# Designing a minibinder against a Bacteroidales ricin B lectin domain-containing protein

Target sequence: MDKSKVNFSKPMLIQSVAFKDVFLRMDGKGISTTCGAGAGKVNCQRSMAPTGAFKVQKQTDGTFTIESSKYPGVFLRMDGNGIHAFAGSGSGRVNCQFGASAWERFKLHEQSDGSYTIESAAFPNVFLRMDGNNPSRKEEDFGTVNCQYGAGAYEKFYLQNMPEIQNVKDMFNKITK

Starting minibinder: QVLTDDQKDMIAFAKELDKLTDRVLRLKKKGGQKQRMLAAVEKHAKKFPWAAHYFDPIKKAIQ

Structure prediction before any mutation:
Amino acid sequence: MDKSKVNFSKPMLIQSVAFKDVFLRMDGKGISTTCGAGAGKVNCQRSMAPTGAFKVQKQTDGTFTIESSKYPGVFLRMDGNGIHAFAGSGSGRVNCQFGASAWERFKLHEQSDGSYTIESAAFPNVFLRMDGNNPSRKEEDFGTVNCQYGAGAYEKFYLQNMPEIQNVKDMFNKITK
Amino acid sequence: QVLTDDQKDMIAFAKELDKLTDRVLRLKKKGGQKQRMLAAVEKHAKKFPWAAHYFDPIKKAIQ
Repeated sequence: MDKSKVNFSKPMLIQSVAFKDVFLRMDGKGISTTCGAGAGKVNCQRSMAPTGAFKVQKQTDGTFTIESSKYPGVFLRMDGNGIHAFAGSGSGRVNCQFGASAWERFKLHEQSDGSYTIESAAFPNVFLRMDGNNPSRKEEDFGTVNCQYGAGAYEKFYLQNMPEIQNVKDMFNKITK
Repeated sequence: QVLTDDQKDMIAFAKELDKLTDRVLRLKKKGGQKQRMLAAVEKHAKKFPWAAHYFDPIKKAIQ
């Protein structure tokens, strides 16, 4: 097995398996203190961008935190309260929190195809869900991110380290032209 | 044509990286400019925390 595909010591992108070129996006602008209900916005986007760069860090208890690389100290937060069954459009709420507590901890489950599912440590069997079914939306607000009870196609992600510097520059050329 | 905050951030990073690379190459040819080069690299890396790791090869080349 090729373990060199993902290096957890370096920042990474979190890409949908179900939706080609759709990446997790975290907008943590202005978040510098804890908020009981969380804050910011978590959705998805069509390309690599600074809001899609994450530090995925294993904790001593074996869970992981998912911290924004663009907004240091801002963590992915999943509120799975009340979720006990599959919902066709997903449910719950995914947003951000300054600092990491119980709702910012996750279990990562590597699948046989090399993808991962991302389960809430606080809400067992509640998984991160990304729905990229909005191709006409703007790049920075392309689709929705919420929760799902159990893991299916929308709950699988490829973890990949940030691209080479030349690829990043090529993306800039596409944006400015 | 309105650029997003992320798009502006990426464009600024690319421009600053090019400027920094040119400056480091010029200062390296002069010799004795190591602290000045390292300070410039650190200043730029702080502006782009999502891209700070892209500055590591430049720091390494300065010694």

All structures and outcomes here are computational predictions, judged at the binding interface rather than measured in a lab.

## Design 1: A14W+W50L

Ala14, in the binder's first helix, lay against the target's Phe172, while the binder's loop residue Trp50 rested on target residues Pro50 and Ser69. Changing both weakened the modelled interaction, and the binder could not be placed reliably. Crowding at position 14 or lost surface at position 50 could be responsible. The starting design remained the template, the best so far and the basis for the next change.

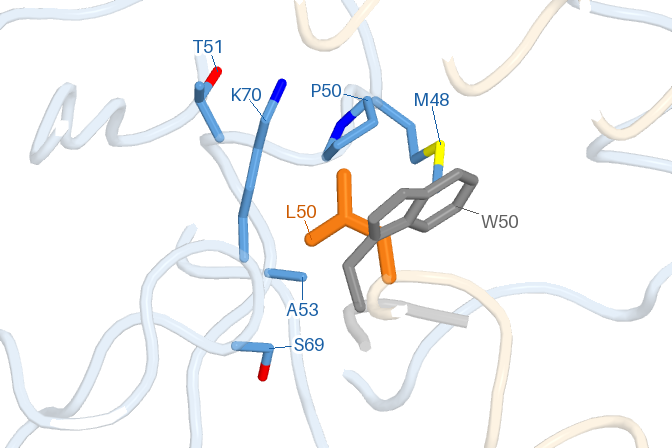
W50L overlaid on the earlier pose near target Pro50, Ser69 and Lys70, with the old side chain gray, the new one orange and target residues blue. These views use one predicted model apiece and draw its polar contacts as dashes; some don't hold up in repeat predictions, and the text doesn't count them.

## Design 2: D9P

The binder's Asp9, in helix 1, touched the target's Pro50 and formed a salt bridge with its Lys70. Proline was predicted to impair binding and left the pose uncertain. It removes the charge and lacks the backbone NH that helices use for hydrogen bonding, and either loss could matter.

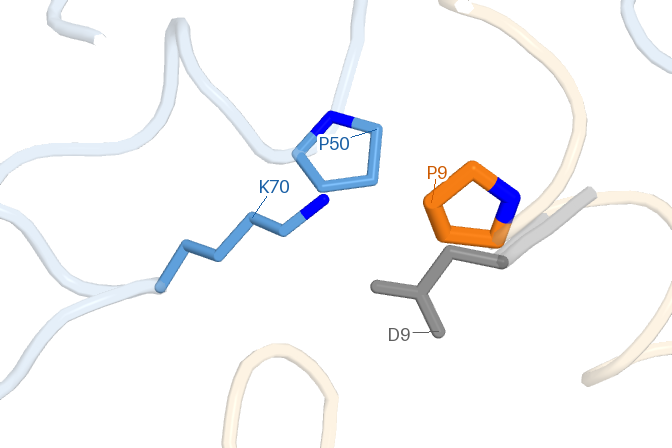
D9P overlaid on the earlier pose beside target Pro50 and Lys70.

## Design 3: Q1H

Gln1, at the binder's N-terminus, only grazed the target's Ile175. Histidine made no appreciable difference in silico and was not kept. It formed no lasting target contact, suggesting that this end of the chain contributes little.

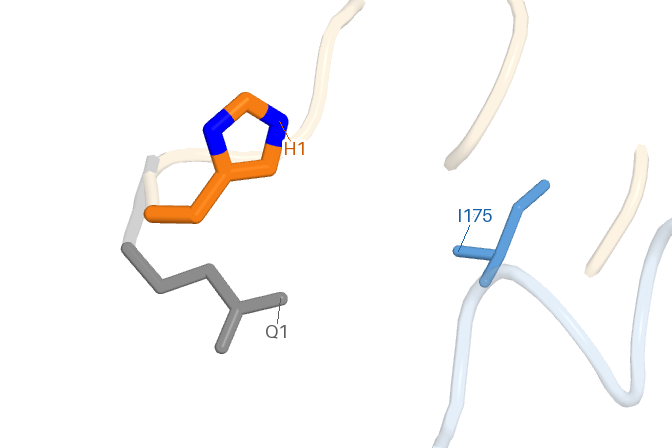
Q1H near target Ile175.

## Design 4: D9E

This change lengthened the binder's Asp9, partner of target Pro50 and Lys70, by one carbon. Predicted binding held about level, so the template stayed. Glu9 preserved both the packing and the salt bridge, although the binder's Asp6 lost its hydrogen bond to the backbone of target Thr51. Either acidic side chain seems able to reach the lysine.

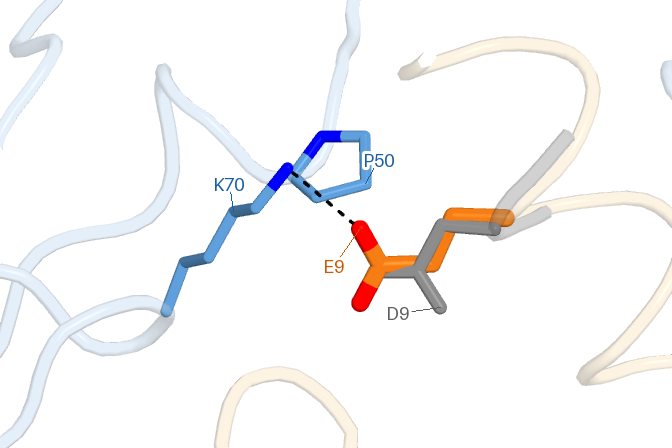
D9E with target Pro50 and Lys70.

## Design 5: F13I

Phe13, on the binder's first helix, packed against the target's Ile165 and Phe172. With isoleucine, the design underperformed in silico and had no dependable docking position. Isoleucine is still hydrophobic, but may be too short to span those two residues as the ring did.

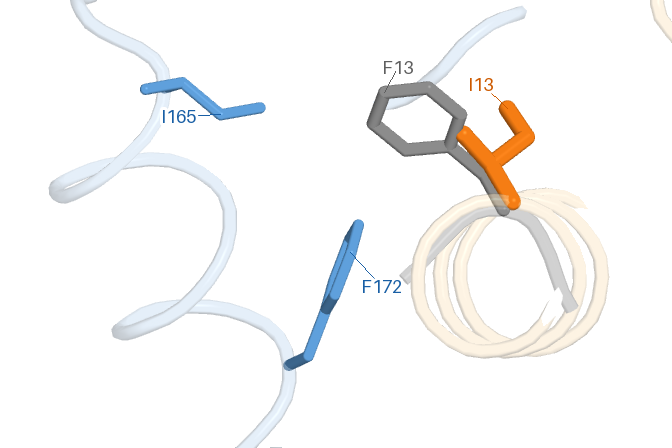
F13I overlaid on the earlier pose beside target Ile165 and Phe172.

## Design 6: F13V

Valine next replaced the same ring beside target Ile165 and Phe172. The modelled interaction got weaker, again without a clear pose. Valine and isoleucine are both smaller than phenylalanine and branch close to the backbone, so size and shape probably matter here as well as hydrophobicity.

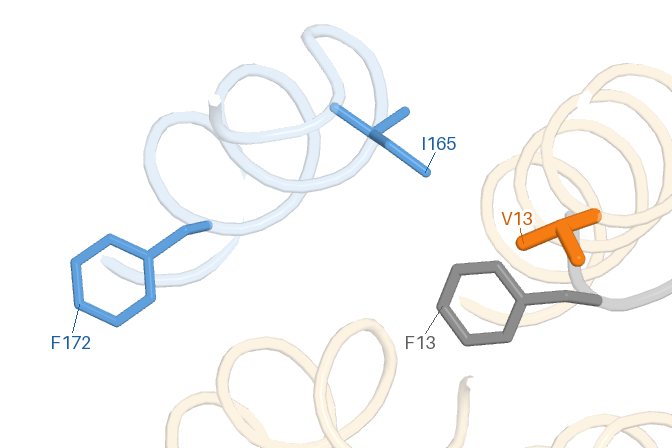
F13V with target Ile165 and Phe172.

## Design 7: I11A+W50L

The binder's Ile11, in helix 1, contacted target Thr176, and its Trp50 covered target Pro50 and Ser69. Shrinking both was predicted to impair binding, and no trustworthy arrangement emerged. W50L had now appeared in two underperforming designs, which cast suspicion on it without isolating its effect.

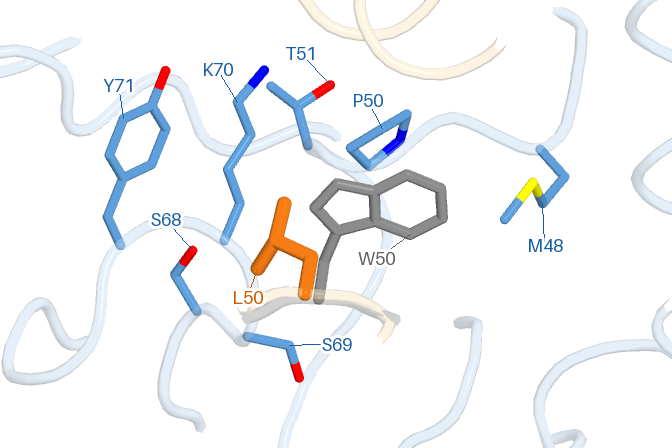
W50L overlaid on the earlier pose among target Pro50, Thr51, Ser69 and Lys70.

## Design 8: P49N+H53F

Pro49, in a binder loop, brushed the target's Ser69, Lys70 and Pro72. His53, in helix 3, leaned on the target's Pro11 and Met162. The pair of changes underperformed in silico, leaving the binder's placement unresolved. Asparagine may have loosened the loop, or phenylalanine may have fitted poorly where a smaller, polar ring had been.

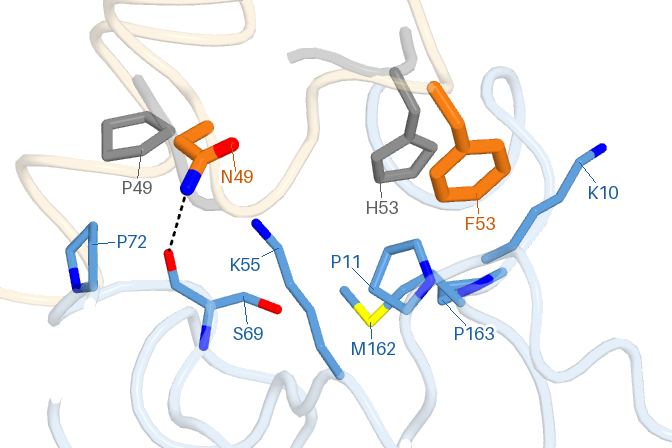
P49N+H53F near target Pro11, Ser69, Pro72 and Met162.

## Design 9: L3Y

Leu3, in the binder's opening loop, made only glancing contact with target Ile175. Tyrosine left the modelled interaction essentially unchanged and was not adopted. It skimmed the target's Ile175 and Thr176, apparently too lightly for the larger ring to count.

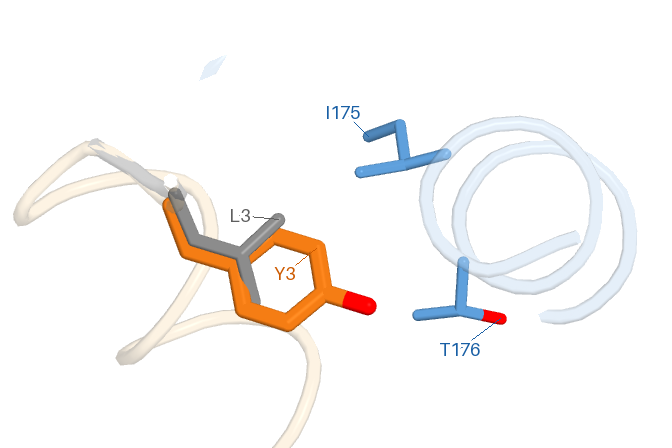
L3Y near target Ile175 and Thr176.

## Design 10: W50I

Here the binder's Trp50, which lay on target Pro50 and Ser69, was changed alone. Predicted binding suffered, and the complex had no convincing pose. The tryptophan itself therefore appeared to matter, probably because its broad, flat ring covers a proline better than a compact aliphatic group can.

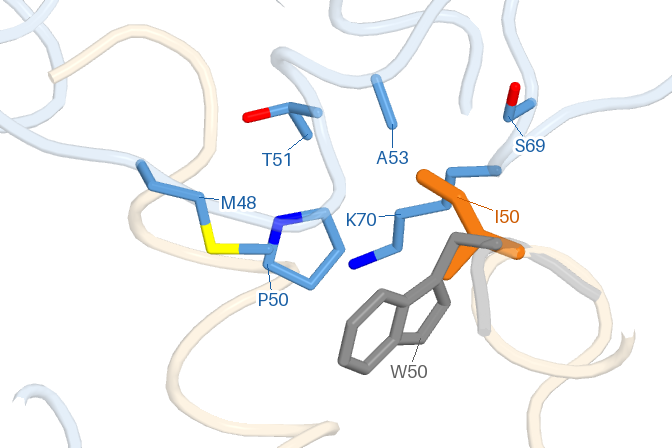
W50I overlaid on the earlier pose near target Pro50, Ser69 and Lys70.

## Design 11: Q7L+H53R

The binder's Gln7, in helix 1, touched target Ile175, and its His53 met target Pro11 and Met162. Together, these changes weakened the modelled interaction and left the binding position in doubt. Arginine would bring positive charge near the target's Lys10, a possible penalty, but Q7L could also be responsible.

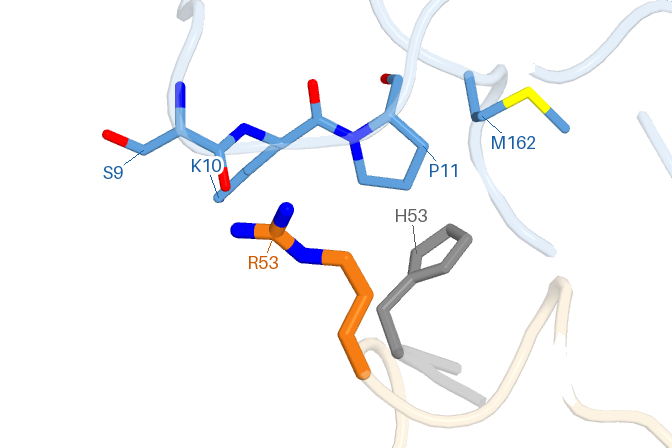
H53R overlaid on the earlier pose beside target Lys10, Pro11 and Met162.

## Design 12: M10I+Y54R

Met10, in binder helix 1, packed on the target's Pro50 and Phe172. Tyr54, in helix 3, hydrogen-bonded to the backbone of target Pro163 and lay against Ile165 and Val168. This design outperformed the template by a wide margin in silico and replaced it.

Ile10 retained only the Pro50 contact, and Arg54 retained the hydrogen bond. The binder also shifted: its Phe13 traded target Phe172 for Val168, its Leu17 gained target Asn167 and Val168, and its Gln7 and Ile11 left target Ile175 and Thr176. The new seating may explain the gain, but neither change can be credited alone.

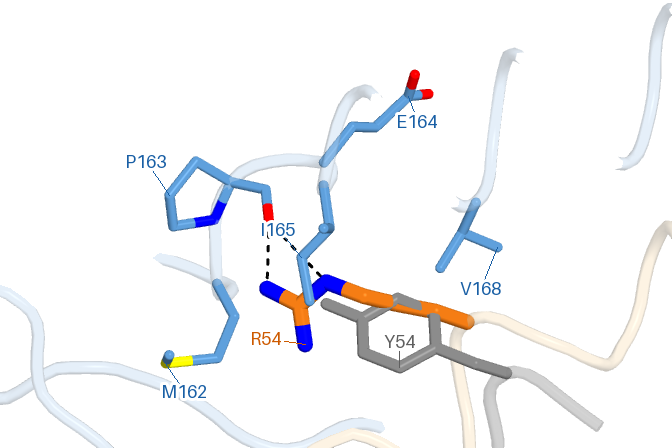
Y54R with target Pro163, Ile165 and Val168.

## Design 13: W50F+R54E

In the new template, the binder's Trp50 contacted target Pro50, Ser69 and Lys70, while its Arg54 bonded to the backbone of target Pro163. Replacing both was predicted to impair binding. Phe50 kept the same partners and made a backbone-to-backbone hydrogen bond with Ser69. Glu54 packed on target Ile165 and Val168 but had no backbone bond. That loss or the smaller ring might account for the decline.

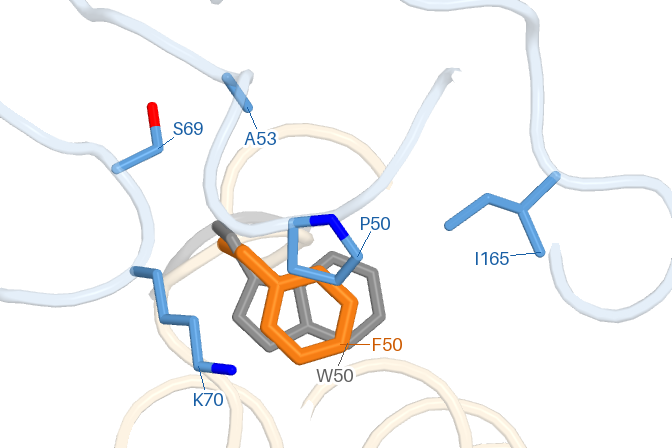
W50F with target Pro50, Ser69 and Lys70.

## Design 14: A14N

After the shift, the binder's Ala14 sat just within reach of the target's Asn167. Asparagine made the modelled interaction stronger and was carried forward. Asn14 hydrogen-bonded to Asn167, so a modest polar extension seems to have turned a marginal contact into a useful one.

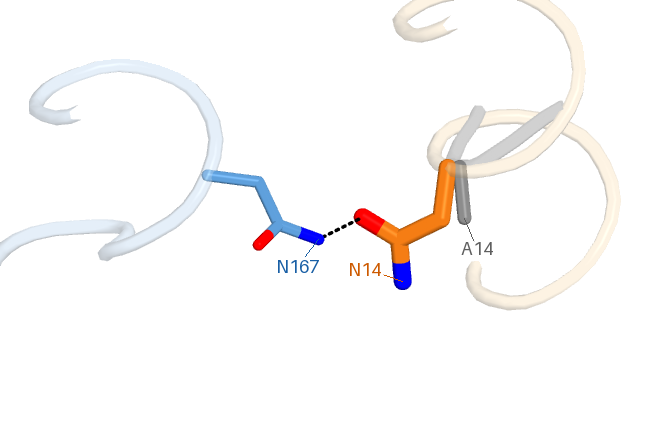
A14N with target Asn167.

## Design 15: L25R

Leu25, further along binder helix 1, rested on Lys174 and Ile175 of a target helix. The arginine version underperformed in silico. Arg25 hardly reached either residue, although the binder's Thr21 and Val24 picked up contacts with Lys174 and Ile175, respectively. Lost hydrophobic packing and repulsion from the lysine are plausible causes.

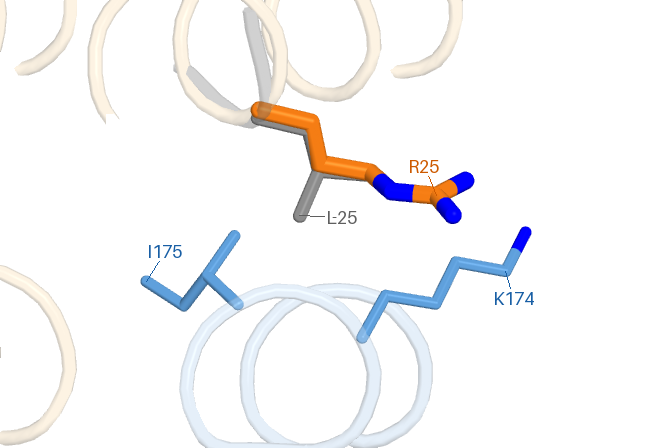
L25R near target Lys174 and Ile175.

## Design 16: I10E

The binder's Ile10 sat against the target's Pro50. With glutamate there, the modelled interaction became much weaker. Glu10 still touched the proline, and the binder's Ala61 gained target Phe172 and Ile175. However, its Thr4 lost target Glu140, and its Arg54 lost backbone bonds to target Met162 and Pro163. A charge against a nonpolar ring is probably costly, and it appears to have disturbed distant contacts too.

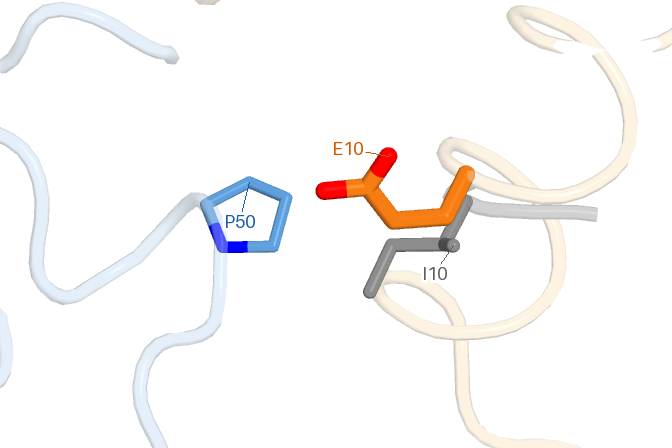
I10E with target Pro50.

## Design 17: L17F

Leu17, midway along binder helix 1, packed on the target's Asn167 and Val168. Phenylalanine was predicted to impair binding severely. Yet Phe17 kept both partners and added target Met171, while the binder's Lys28 gained target Ile175. These contacts do not explain the drop, though the rigid ring may have strained the fit.

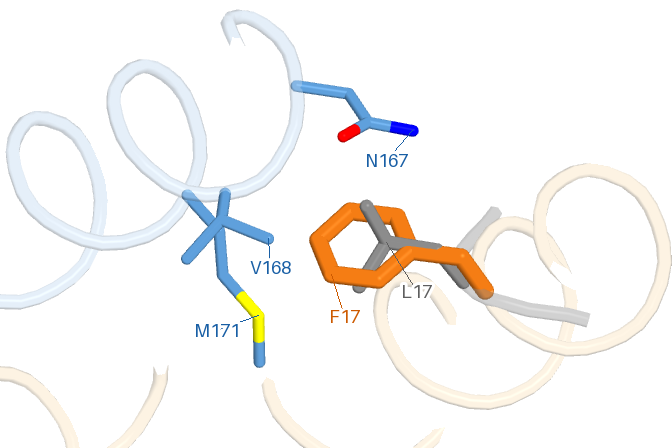
L17F with target Asn167, Val168 and Met171.

## Design 18: R54D

In the template, the binder's Arg54 hydrogen-bonded to the backbone of target Met162 and Pro163, packed on Met162 and formed a salt bridge with Glu164. The aspartate design outperformed it in silico and became the template.

Asp54 gave up those interactions, instead hydrogen-bonding to the backbone of target Ile165 and packing on Ile165 and Val168. Its short side chain may place a carboxylate well to accept a bond from the backbone NH. The longer glutamate in design 13 lacked that bond, although it came with a second change.

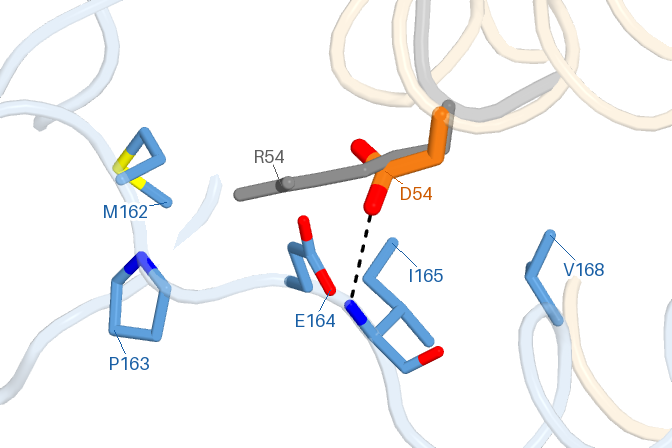
R54D beside the target stretch from Met162 to Ile165, and Val168.

## Design 19: T21D+F55L

The binder's Thr21, in helix 1, touched target Met171, and its Phe55, in helix 3, touched target Val168. Predicted binding weakened when both were changed, so the template stood. Both contacts survived, Asp21 added a salt bridge to target Lys174, and the binder's Ala61 reached target Phe172. But the binder's Asp54 lost its bond to the Ile165 backbone, which may have outweighed those additions. Which change caused this is unclear.

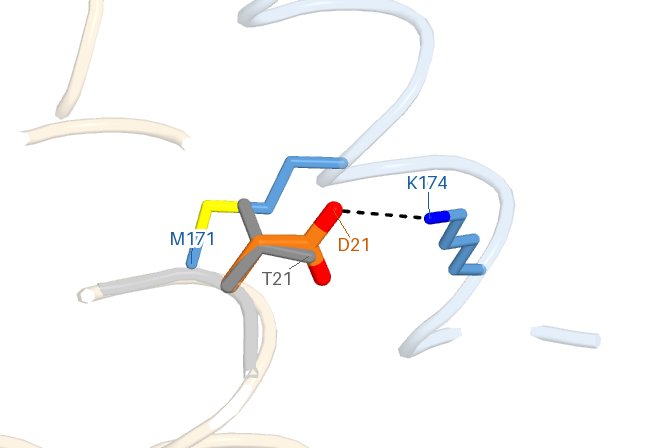
T21D with target Met171 and Lys174.

## The final design

Design 18 was the overall best, carrying M10I, A14N and Y54D relative to the start. It far outperformed the starting design in silico, and its interface was predicted with confidence.

Final sequence: QVLTDDQKDIIAFNKELDKLTDRVLRLKKKGGQKQRMLAAVEKHAKKFPWAAHDFDPIKKAIQ

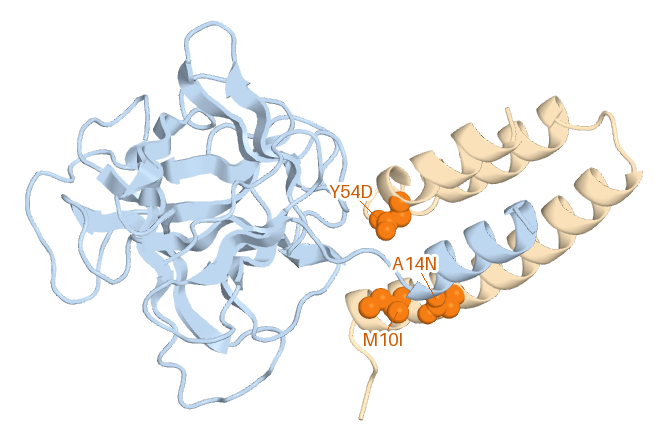
The final complex, with the target pale blue, the binder pale orange and side chains that differ from the start shown as orange spheres.

## What this target wants from a binder

The predictions favor a binder that covers two areas. Around the target's Pro50, Ser69 and Lys70, they favor tryptophan at binder position 50, a hydrophobic residue such as isoleucine at 10, and either acid at 9 to pair with the lysine. The binder's Asp6, never varied, also bonded to target Thr51 and Lys70.

Along the target's Ile165 to Ile175, the models favor hydrophobic packing from the binder's Phe13, Leu17 and Leu25, supported by Leu20, Val24, Phe55, Pro57 and Ile58. Short polar side chains suit two spots: binder Asn14 for target Asn167, and binder Asp54 for the backbone of target Ile165.

The predictions argue against proline at binder position 9, glutamate at 10, smaller branched residues at 13 or 50, phenylalanine at 17 and arginine at 25. The changes tried at positions 1 and 3 offered nothing. Extra contacts or a new salt bridge did not guarantee better predicted binding, so each is worth weighing against what it displaces.